A binder for the DUF4352 domain-containing protein from Actinomycetota faced a mixed chemical problem. The site combined aromatic and aliphatic side chains with many acidic groups and several arginines, spread over helix, strand and loop. Covering such a surface means shielding its nonpolar parts while leaving its charges with either water or a suitable partner.

The target sequence was: MADWVTISALSTAGGTLALAGVTLASVRSANRAARVAEQSLLAGQRPLLVPSRTEDPAIKVGFQDDVWFYVPGGQGTASATDAAVYFVISVRNVGTGIAVLHGWHLFPEIQLGADMLPTPLADFTMLTRDLYVAPDDVGFWQGSFRDPGSDGYRAARRAVEEPQRMSIDILYGDFEGGQRVISRFLLAPRETDEGLRWYAGVGRHWNVDRPDPRGR

The starting design, a 68-residue minibinder, was: GEDDDDDRERLRLARIRRILIHLQEKIEYYADNGADPDRLRRLRTLYLKLLAYYLQRVAEFQDDDDDD

Modelled complex:
Amino acid sequence: MADWVTISALSTAGGTLALAGVTLASVRSANRAARVAEQSLLAGQRPLLVPSRTEDPAIKVGFQDDVWFYVPGGQGTASATDAAVYFVISVRNVGTGIAVLHGWHLFPEIQLGADMLPTPLADFTMLTRDLYVAPDDVGFWQGSFRDPGSDGYRAARRAVEEPQRMSIDILYGDFEGGQRVISRFLLAPRETDEGLRWYAGVGRHWNVDRPDPRGR
Amino acid sequence: GEDDDDDRERLRLARIRRILIHLQEKIEYYADNGADPDRLRRLRTLYLKLLAYYLQRVAEFQDDDDDD
């Protein structure tokens, strides 16, 4: 009798421990598989920035010195004041993953051509404020020149005041800092009934972390 | 080294956290302004996937420290 009761108790305890062990292993395996699957899905999601559309909602963009711009869809802003030279582009993310903007480079004249090169990575001005654009969403890039003694400031200011077409390379990537792209945007001034406006275009995209189809 | 790898991971986790904050703000904005339900669903799905990924990476980072 005592041995039968003891054997039953030990068998029940053994079965419970085995079930707990299988359950714990199943949870650990499911968590790892879920993480790998999510990482694979997120890694396959690439950002791609283009100008926003004219029908996209306008955005209000502020700079750290409390200067604000209202930017309609399909447009940007280029403005020179006593404080600084300011630039904004309204962009749309047509990629499948979030875009994380890292840096920019302004050309105070338009840069187009089949054999044109992207801005070297070392020449980018890195953003001091993180900028993000979710997939299928409208966002912005902003940049400014604040040192009147710099060549960049003087060239940027002249381009705004003439006004003339400009190009801006924007460096961005995925949520992990990879799958980076350089996109060359255009800002083109146009006189309208509402005054001077800056229309946004895009000329070219380059891969940073993968071979470019044009041999780069 | 190993300290450099830990620092790189901390920076990556901080970036993902800032992205999660941005997504939450966009979701709240679109929810409050009557956005397209399909867009809102896609944003919420992305947020939840990235959050799950983030929490798993944080757990693994902390477990590695505890195993020292």

All structures and outcomes here were computed rather than measured, with each complex predicted and then scored at its interface.

In the starting model, two binder helices met the target. From the first, I16, I19 and L23 lay against a patch formed by target I98, V100, Y132 and F175, with binder R15, R18, H22, K26 and Y30 making polar contacts around it. From the second, L46, L50 and Y53 added packing, while R42, R57 and E60 formed salt bridges. Each mutant was compared with the parent sequence, meaning the best design up to that point.

Changing R to K at position 10 left the ranking essentially unchanged. This position on the first helix made no steady contact with the target as either arginine or lysine. The modelled pose shifted, but the substitution preserved the positive charge and involved no interface partner, which probably explains the indifference. The parent sequence kept R10.

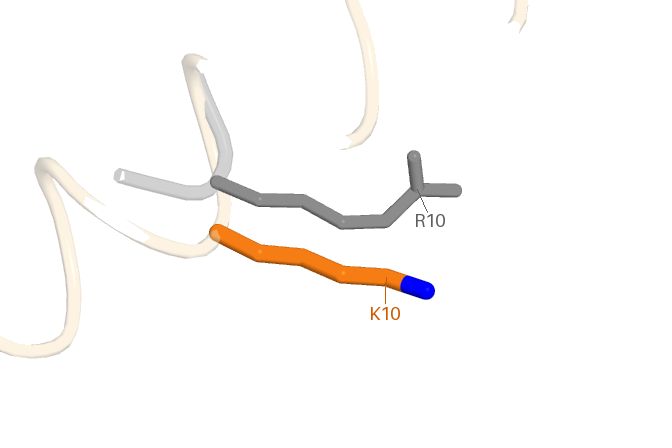
R to K at position 10, with the old side chain in gray and the new one in orange; target residues, blue in close-ups, were too distant to be drawn here. Dashes in these pictures mark polar contacts in a single prediction; the text counts only contacts that most of the models share.

The mutant with Y to F at position 53 also ranked about level with the parent sequence. On the second helix, the tyrosine had rested against target Q39, L42 and F175 and formed a hydrogen bond to target E176. Phenylalanine, which lacks the hydroxyl, gave up that bond but stayed against target F175, now with E38 and L41 as its other neighbors. The hydroxyl therefore seemed dispensable as long as a ring filled the space. Y53 was retained.

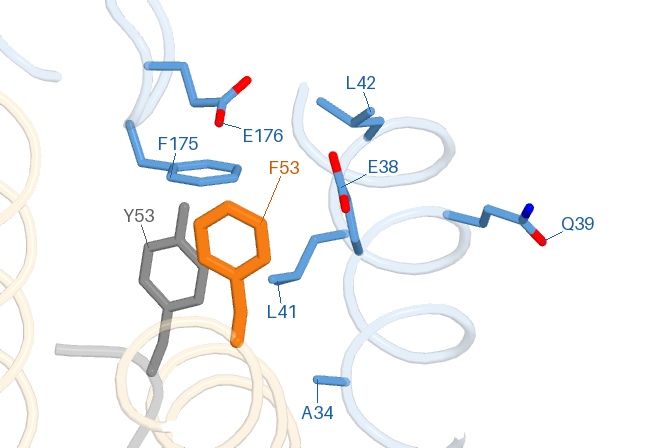
Y to F at position 53, shown with target residues including E38, Q39, L41, L42, F175 and E176.

Substituting R to L at position 15 brought a large predicted loss. The arginine had reached from the first helix to form a hydrogen bond with the backbone of target E176, something a leucine side chain cannot do. The mutant could not be placed on the target with confidence, so its contacts could not be read. A long hydrogen-bond donor here may have helped to fix the binder's position, and R15 stayed.

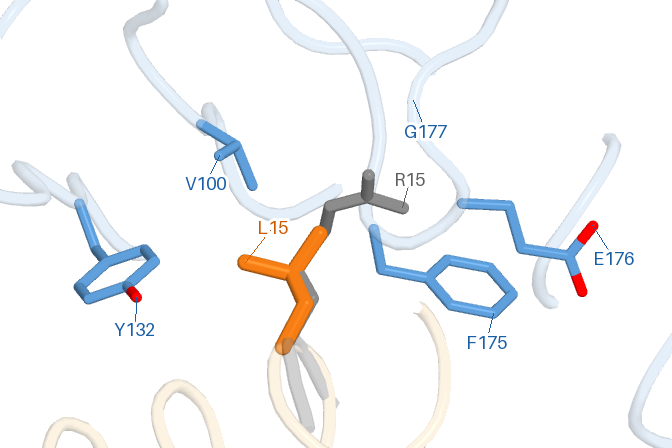
R to L at position 15, with the mutant overlaid on the parent pose near target V100, Y132, F175, E176 and G177.

E to Q at position 60 was computed to be roughly neutral. The glutamate, near the end of the second helix, had formed a salt bridge with target R35, whereas glutamine found no lasting partner. The pose also moved, and binder R39 no longer sat close to the like charge of target R53. Either the bridge was worth little, as is common for exposed ion pairs, or relief of that repulsion offset its loss. The substitution was not kept.

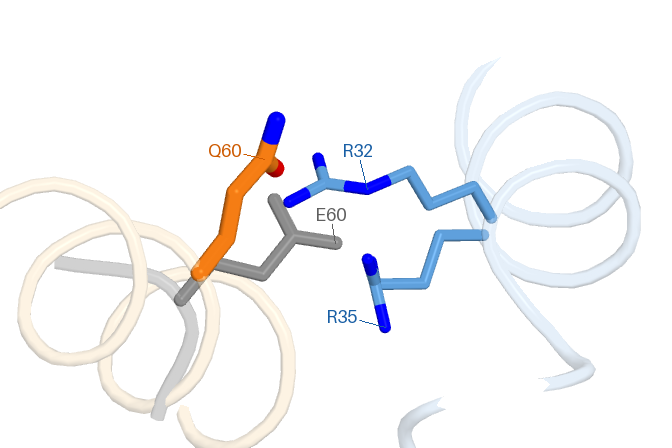
E to Q at position 60 beside target R32 and R35, with the parent binder superimposed on the mutant pose.

With L to V at position 23, the score hardly moved. Leucine on the first helix had packed against target I98, and the shorter valine only grazed it. Since that contact could be thinned without an evident penalty, it was probably a minor part of the hydrophobic interface. L23 remained in the parent sequence.

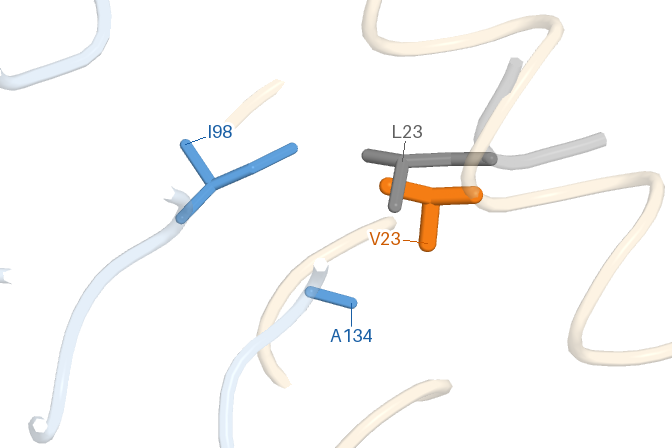
L to V at position 23, next to target I98 and A134.

Q to R at position 56 was predicted to strengthen binding greatly. Glutamine on the second helix had only brushed target N31, but the longer, positively charged arginine formed a salt bridge with E38 on the target's helix. The pose shifted, and binder L46 gained packing against target I98. A nearly idle position had acquired a complementary partner, which was the likely source of the gain, although the adjusted packing may have shared in it. This mutant became the parent sequence.

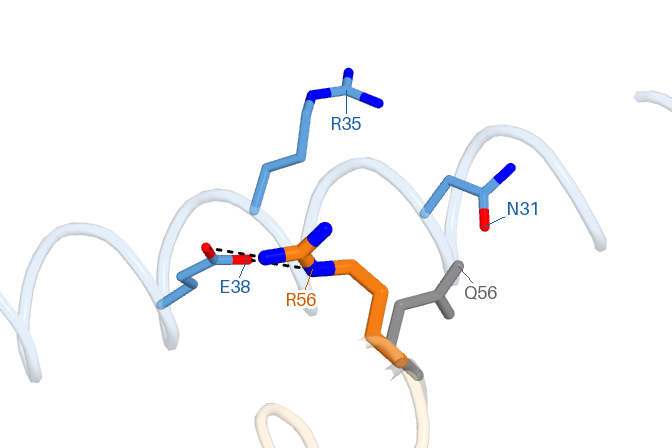
Q to R at position 56, shown with target N31, R35 and E38.

On that background, I to L at position 19 ranked far lower. The isoleucine had sat in the middle of the nonpolar patch, touching target I98, V100, Y132 and F175. Leucine kept the others but lost I98. Elsewhere, binder R15 and K26 gained hydrogen bonds to the target backbone, while those from binder R18 to target Y132 and from binder R39 to the backbone of target D136 disappeared. Because the two side chains have the same size and differ in branching, the result suggested a close requirement for shape at this spot. I19 was kept.

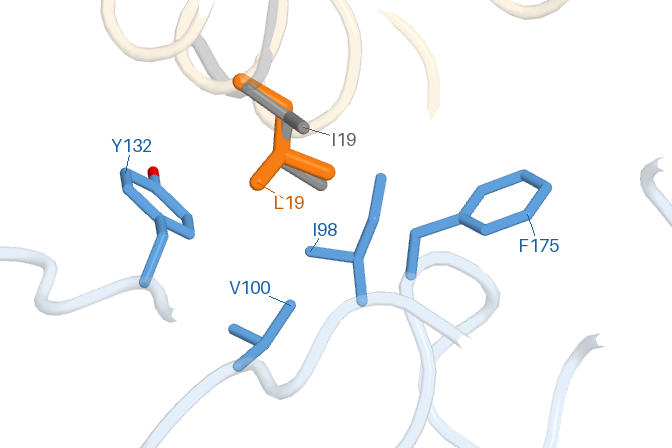
I to L at position 19, among target I98, V100, Y132 and F175.

Neither a predicted gain nor a clear loss followed from H to F at position 22. Histidine on the first helix had leaned on target Y132 and formed a hydrogen bond to its backbone. Phenylalanine could not make that bond, but it packed against both Y132 and I98 of the target. Meanwhile binder R18 lost its contacts with target Y132, and binder L46 left target I98. The added nonpolar contact may have roughly balanced these losses. The parent sequence retained H22.

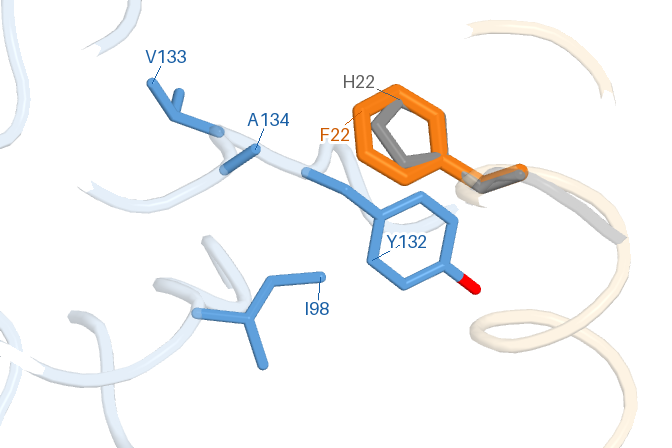
H to F at position 22 near target I98, Y132, V133 and A134, with the parent binder placed in the mutant pose.

Y to L at position 53 was inferior by the score. In the current parent sequence, the tyrosine lay against target E38, L41 and F175 and made a hydrogen bond to target E176. Leucine contacted target L42 and F175 in a shifted pose, and binder L46 lost target I98. Phenylalanine had earlier shed the same hydrogen bond without cost, so the missing aromatic ring was the likelier cause, though the two mutants came from different parents. Tyrosine stayed.

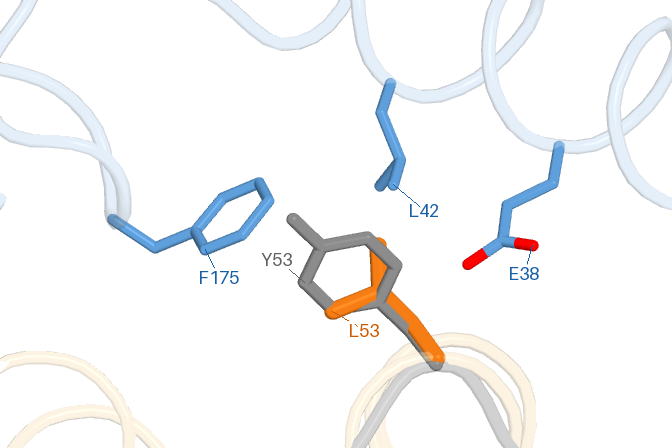
Y to L at position 53 with target E38, L42 and F175, the parent binder overlaid on the mutant pose.

The substitution R to V at position 56 was computed to be strongly unfavorable. The salt bridge to target E38 vanished, and the short valine settled against target A34 instead. The pose moved, and binder L46 again parted from target I98. With both glutamine and valine ranking well below arginine, the position appeared to need reach and positive charge, for which a small hydrophobic contact was no replacement. R56 was carried forward.

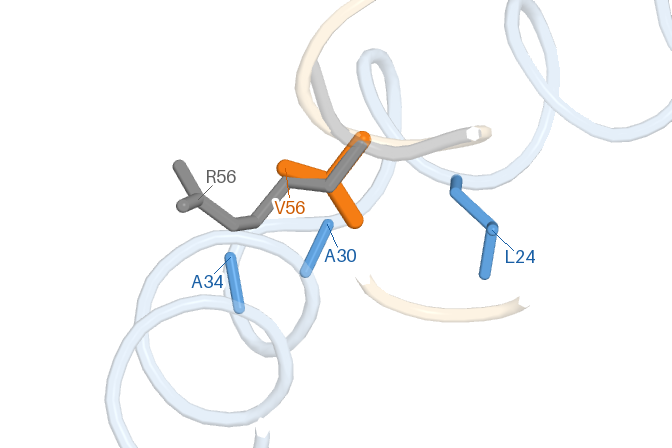
R to V at position 56 near target L24, A30 and A34, with the parent binder aligned to the mutant pose.

R to E at position 18, a charge reversal on the first helix, made no appreciable difference to the ranking. Arginine had packed against target D130 and Y132, forming a salt bridge with the former and a hydrogen bond with the latter. Glutamate lost D130 but preserved both kinds of contact with Y132. Binder K26 gained a hydrogen bond to the backbone of target V138, while binder R39 lost one to the backbone of target D136. The D130 bridge thus seemed much less important than the one to target E38. R18 was left in place.

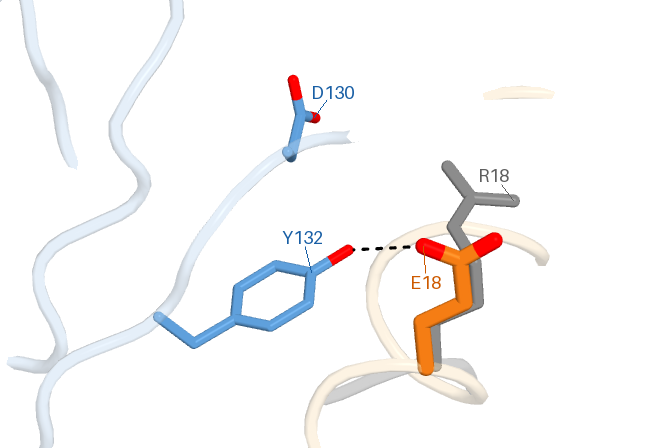
R to E at position 18, alongside target D130 and Y132.

R to V at position 12 produced a predicted gain. The arginine, early in the first helix, had made only glancing contact with target E176, whereas valine packed against it. As the pose shifted, binder R15 gained packing and a backbone hydrogen bond with target F175, and binder K26 bonded to the backbone of target V138. In exchange, binder I19 and L50 lost contact with target F175, and binder Y53 with target L41. Arginine might look the natural neighbor for a glutamate, but a compact side chain apparently let this helix seat more favorably. The mutant, carrying V12 and R56, became the parent sequence.

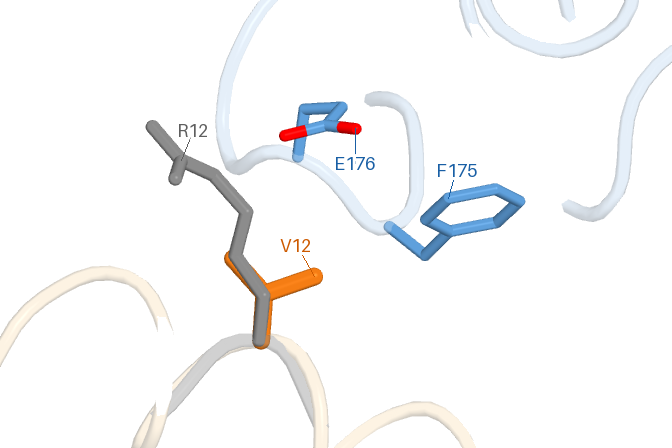
R to V at position 12 beside target F175 and E176, with the parent binder superimposed on the mutant pose.

Repeated on this background, E to Q at position 60 scored on a par with the parent sequence. The glutamate now merely rested against target R35, and glutamine again had no persistent contact. Neutral results in both settings suggested that this position contributed little. E60 remained.

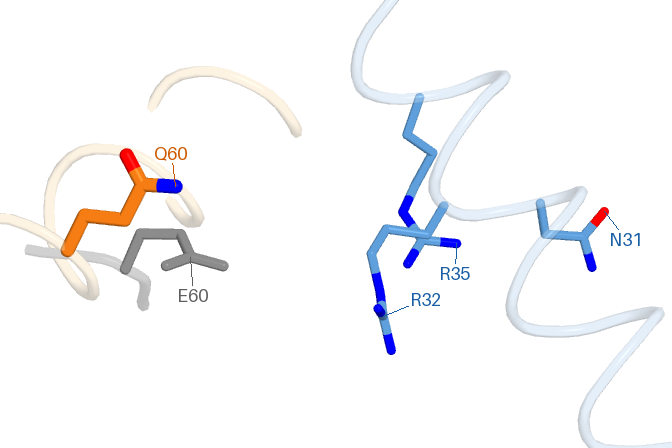
E to Q at position 60, shown with target N31, R32 and R35.

H to F at position 22, now made alongside V12, was predicted to weaken binding. The local exchange was the same as before: the hydrogen bond to the backbone of target Y132 was lost, and the ring lay against target I98 and Y132. This time the pose shifted, and binder R15 lost its packing against target V100 and F175 as well as its bond to the F175 backbone. Binder I19 and L50 regained target F175, and binder L23 met target I98, but these contacts apparently did not compensate. The disturbance of R15 offered a plausible reason why a previously tolerated substitution had become costly. H22 was kept.

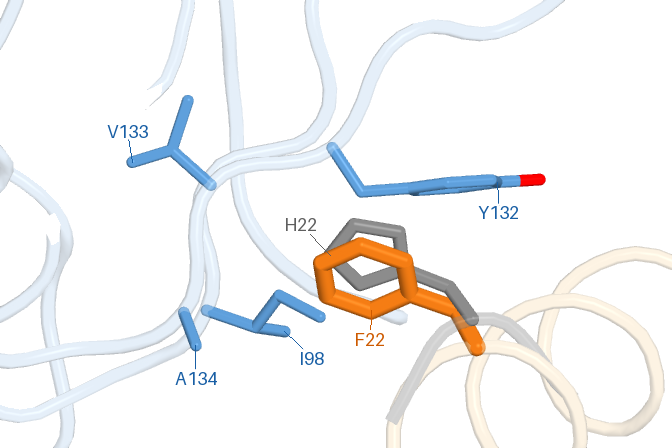
H to F at position 22 in the V12 background, near target I98, Y132, V133 and A134, with the parent binder overlaid on the mutant pose.

For R to Q at position 17, the computed effect was negligible. Neither side chain held a steady contact with the target from this spot on the first helix, so removing the charge broke no evident interaction. The parent sequence was unchanged.

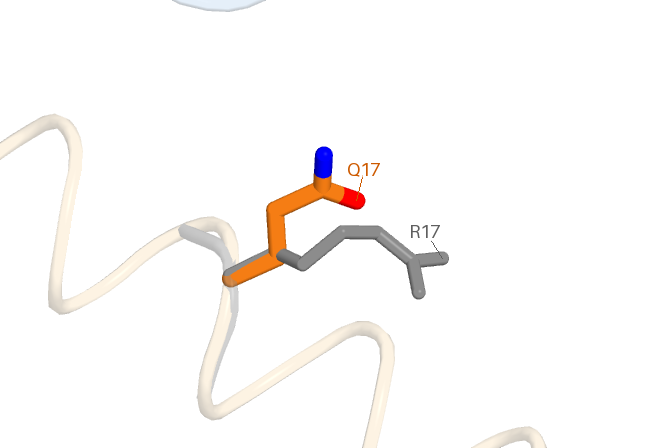
R to Q at position 17, with the parent binder placed in the mutant pose and no target residue near enough to be drawn.

The best design overall combined Q to R at position 56 with R to V at position 12. It ranked far higher than the starting design, and its interface was predicted with confidence. Its sequence was: GEDDDDDRERLVLARIRRILIHLQEKIEYYADNGADPDRLRRLRTLYLKLLAYYLRRVAEFQDDDDDD

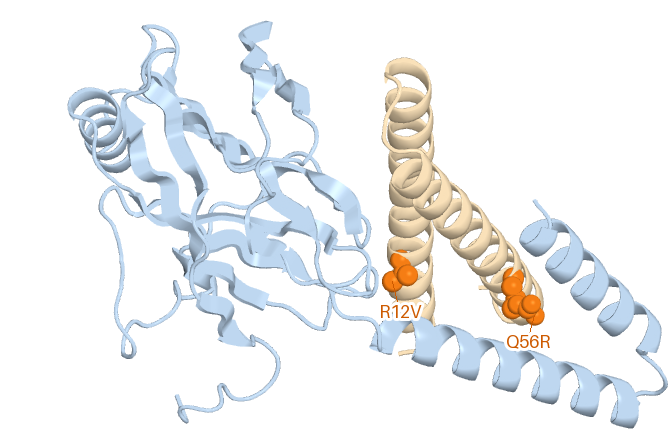
The whole final complex, with the target in pale blue, the binder in pale orange and the substituted side chains V12 and R56 as orange spheres.

Against this target, the predictions favored a closely fitted nonpolar center flanked by well-placed polar groups. On the binder's first helix, that meant isoleucine at position 19 against target I98 and Y132, a compact valine at 12 against target E176, and hydrogen bonds to the target backbone from arginine at 15 and histidine at 22. On the second helix, they favored an aromatic ring at 53 beside target F175 and a long, positive side chain at 56 to pair with target E38. Binder K26, R39, R42 and R57 also paired with the target's acidic groups in the final model, although their individual worth was not tested.

The substitutions to avoid, by these predictions, were leucine at 15, 19 or 53, valine at 56, and phenylalanine at 22 once V12 was present. Positions 10, 17, 18, 23 and 60 tolerated the changes tried. Neither a salt bridge nor added hydrophobicity was valuable everywhere, and the modelled benefit of each depended on where it sat and how the rest of the binder settled around it.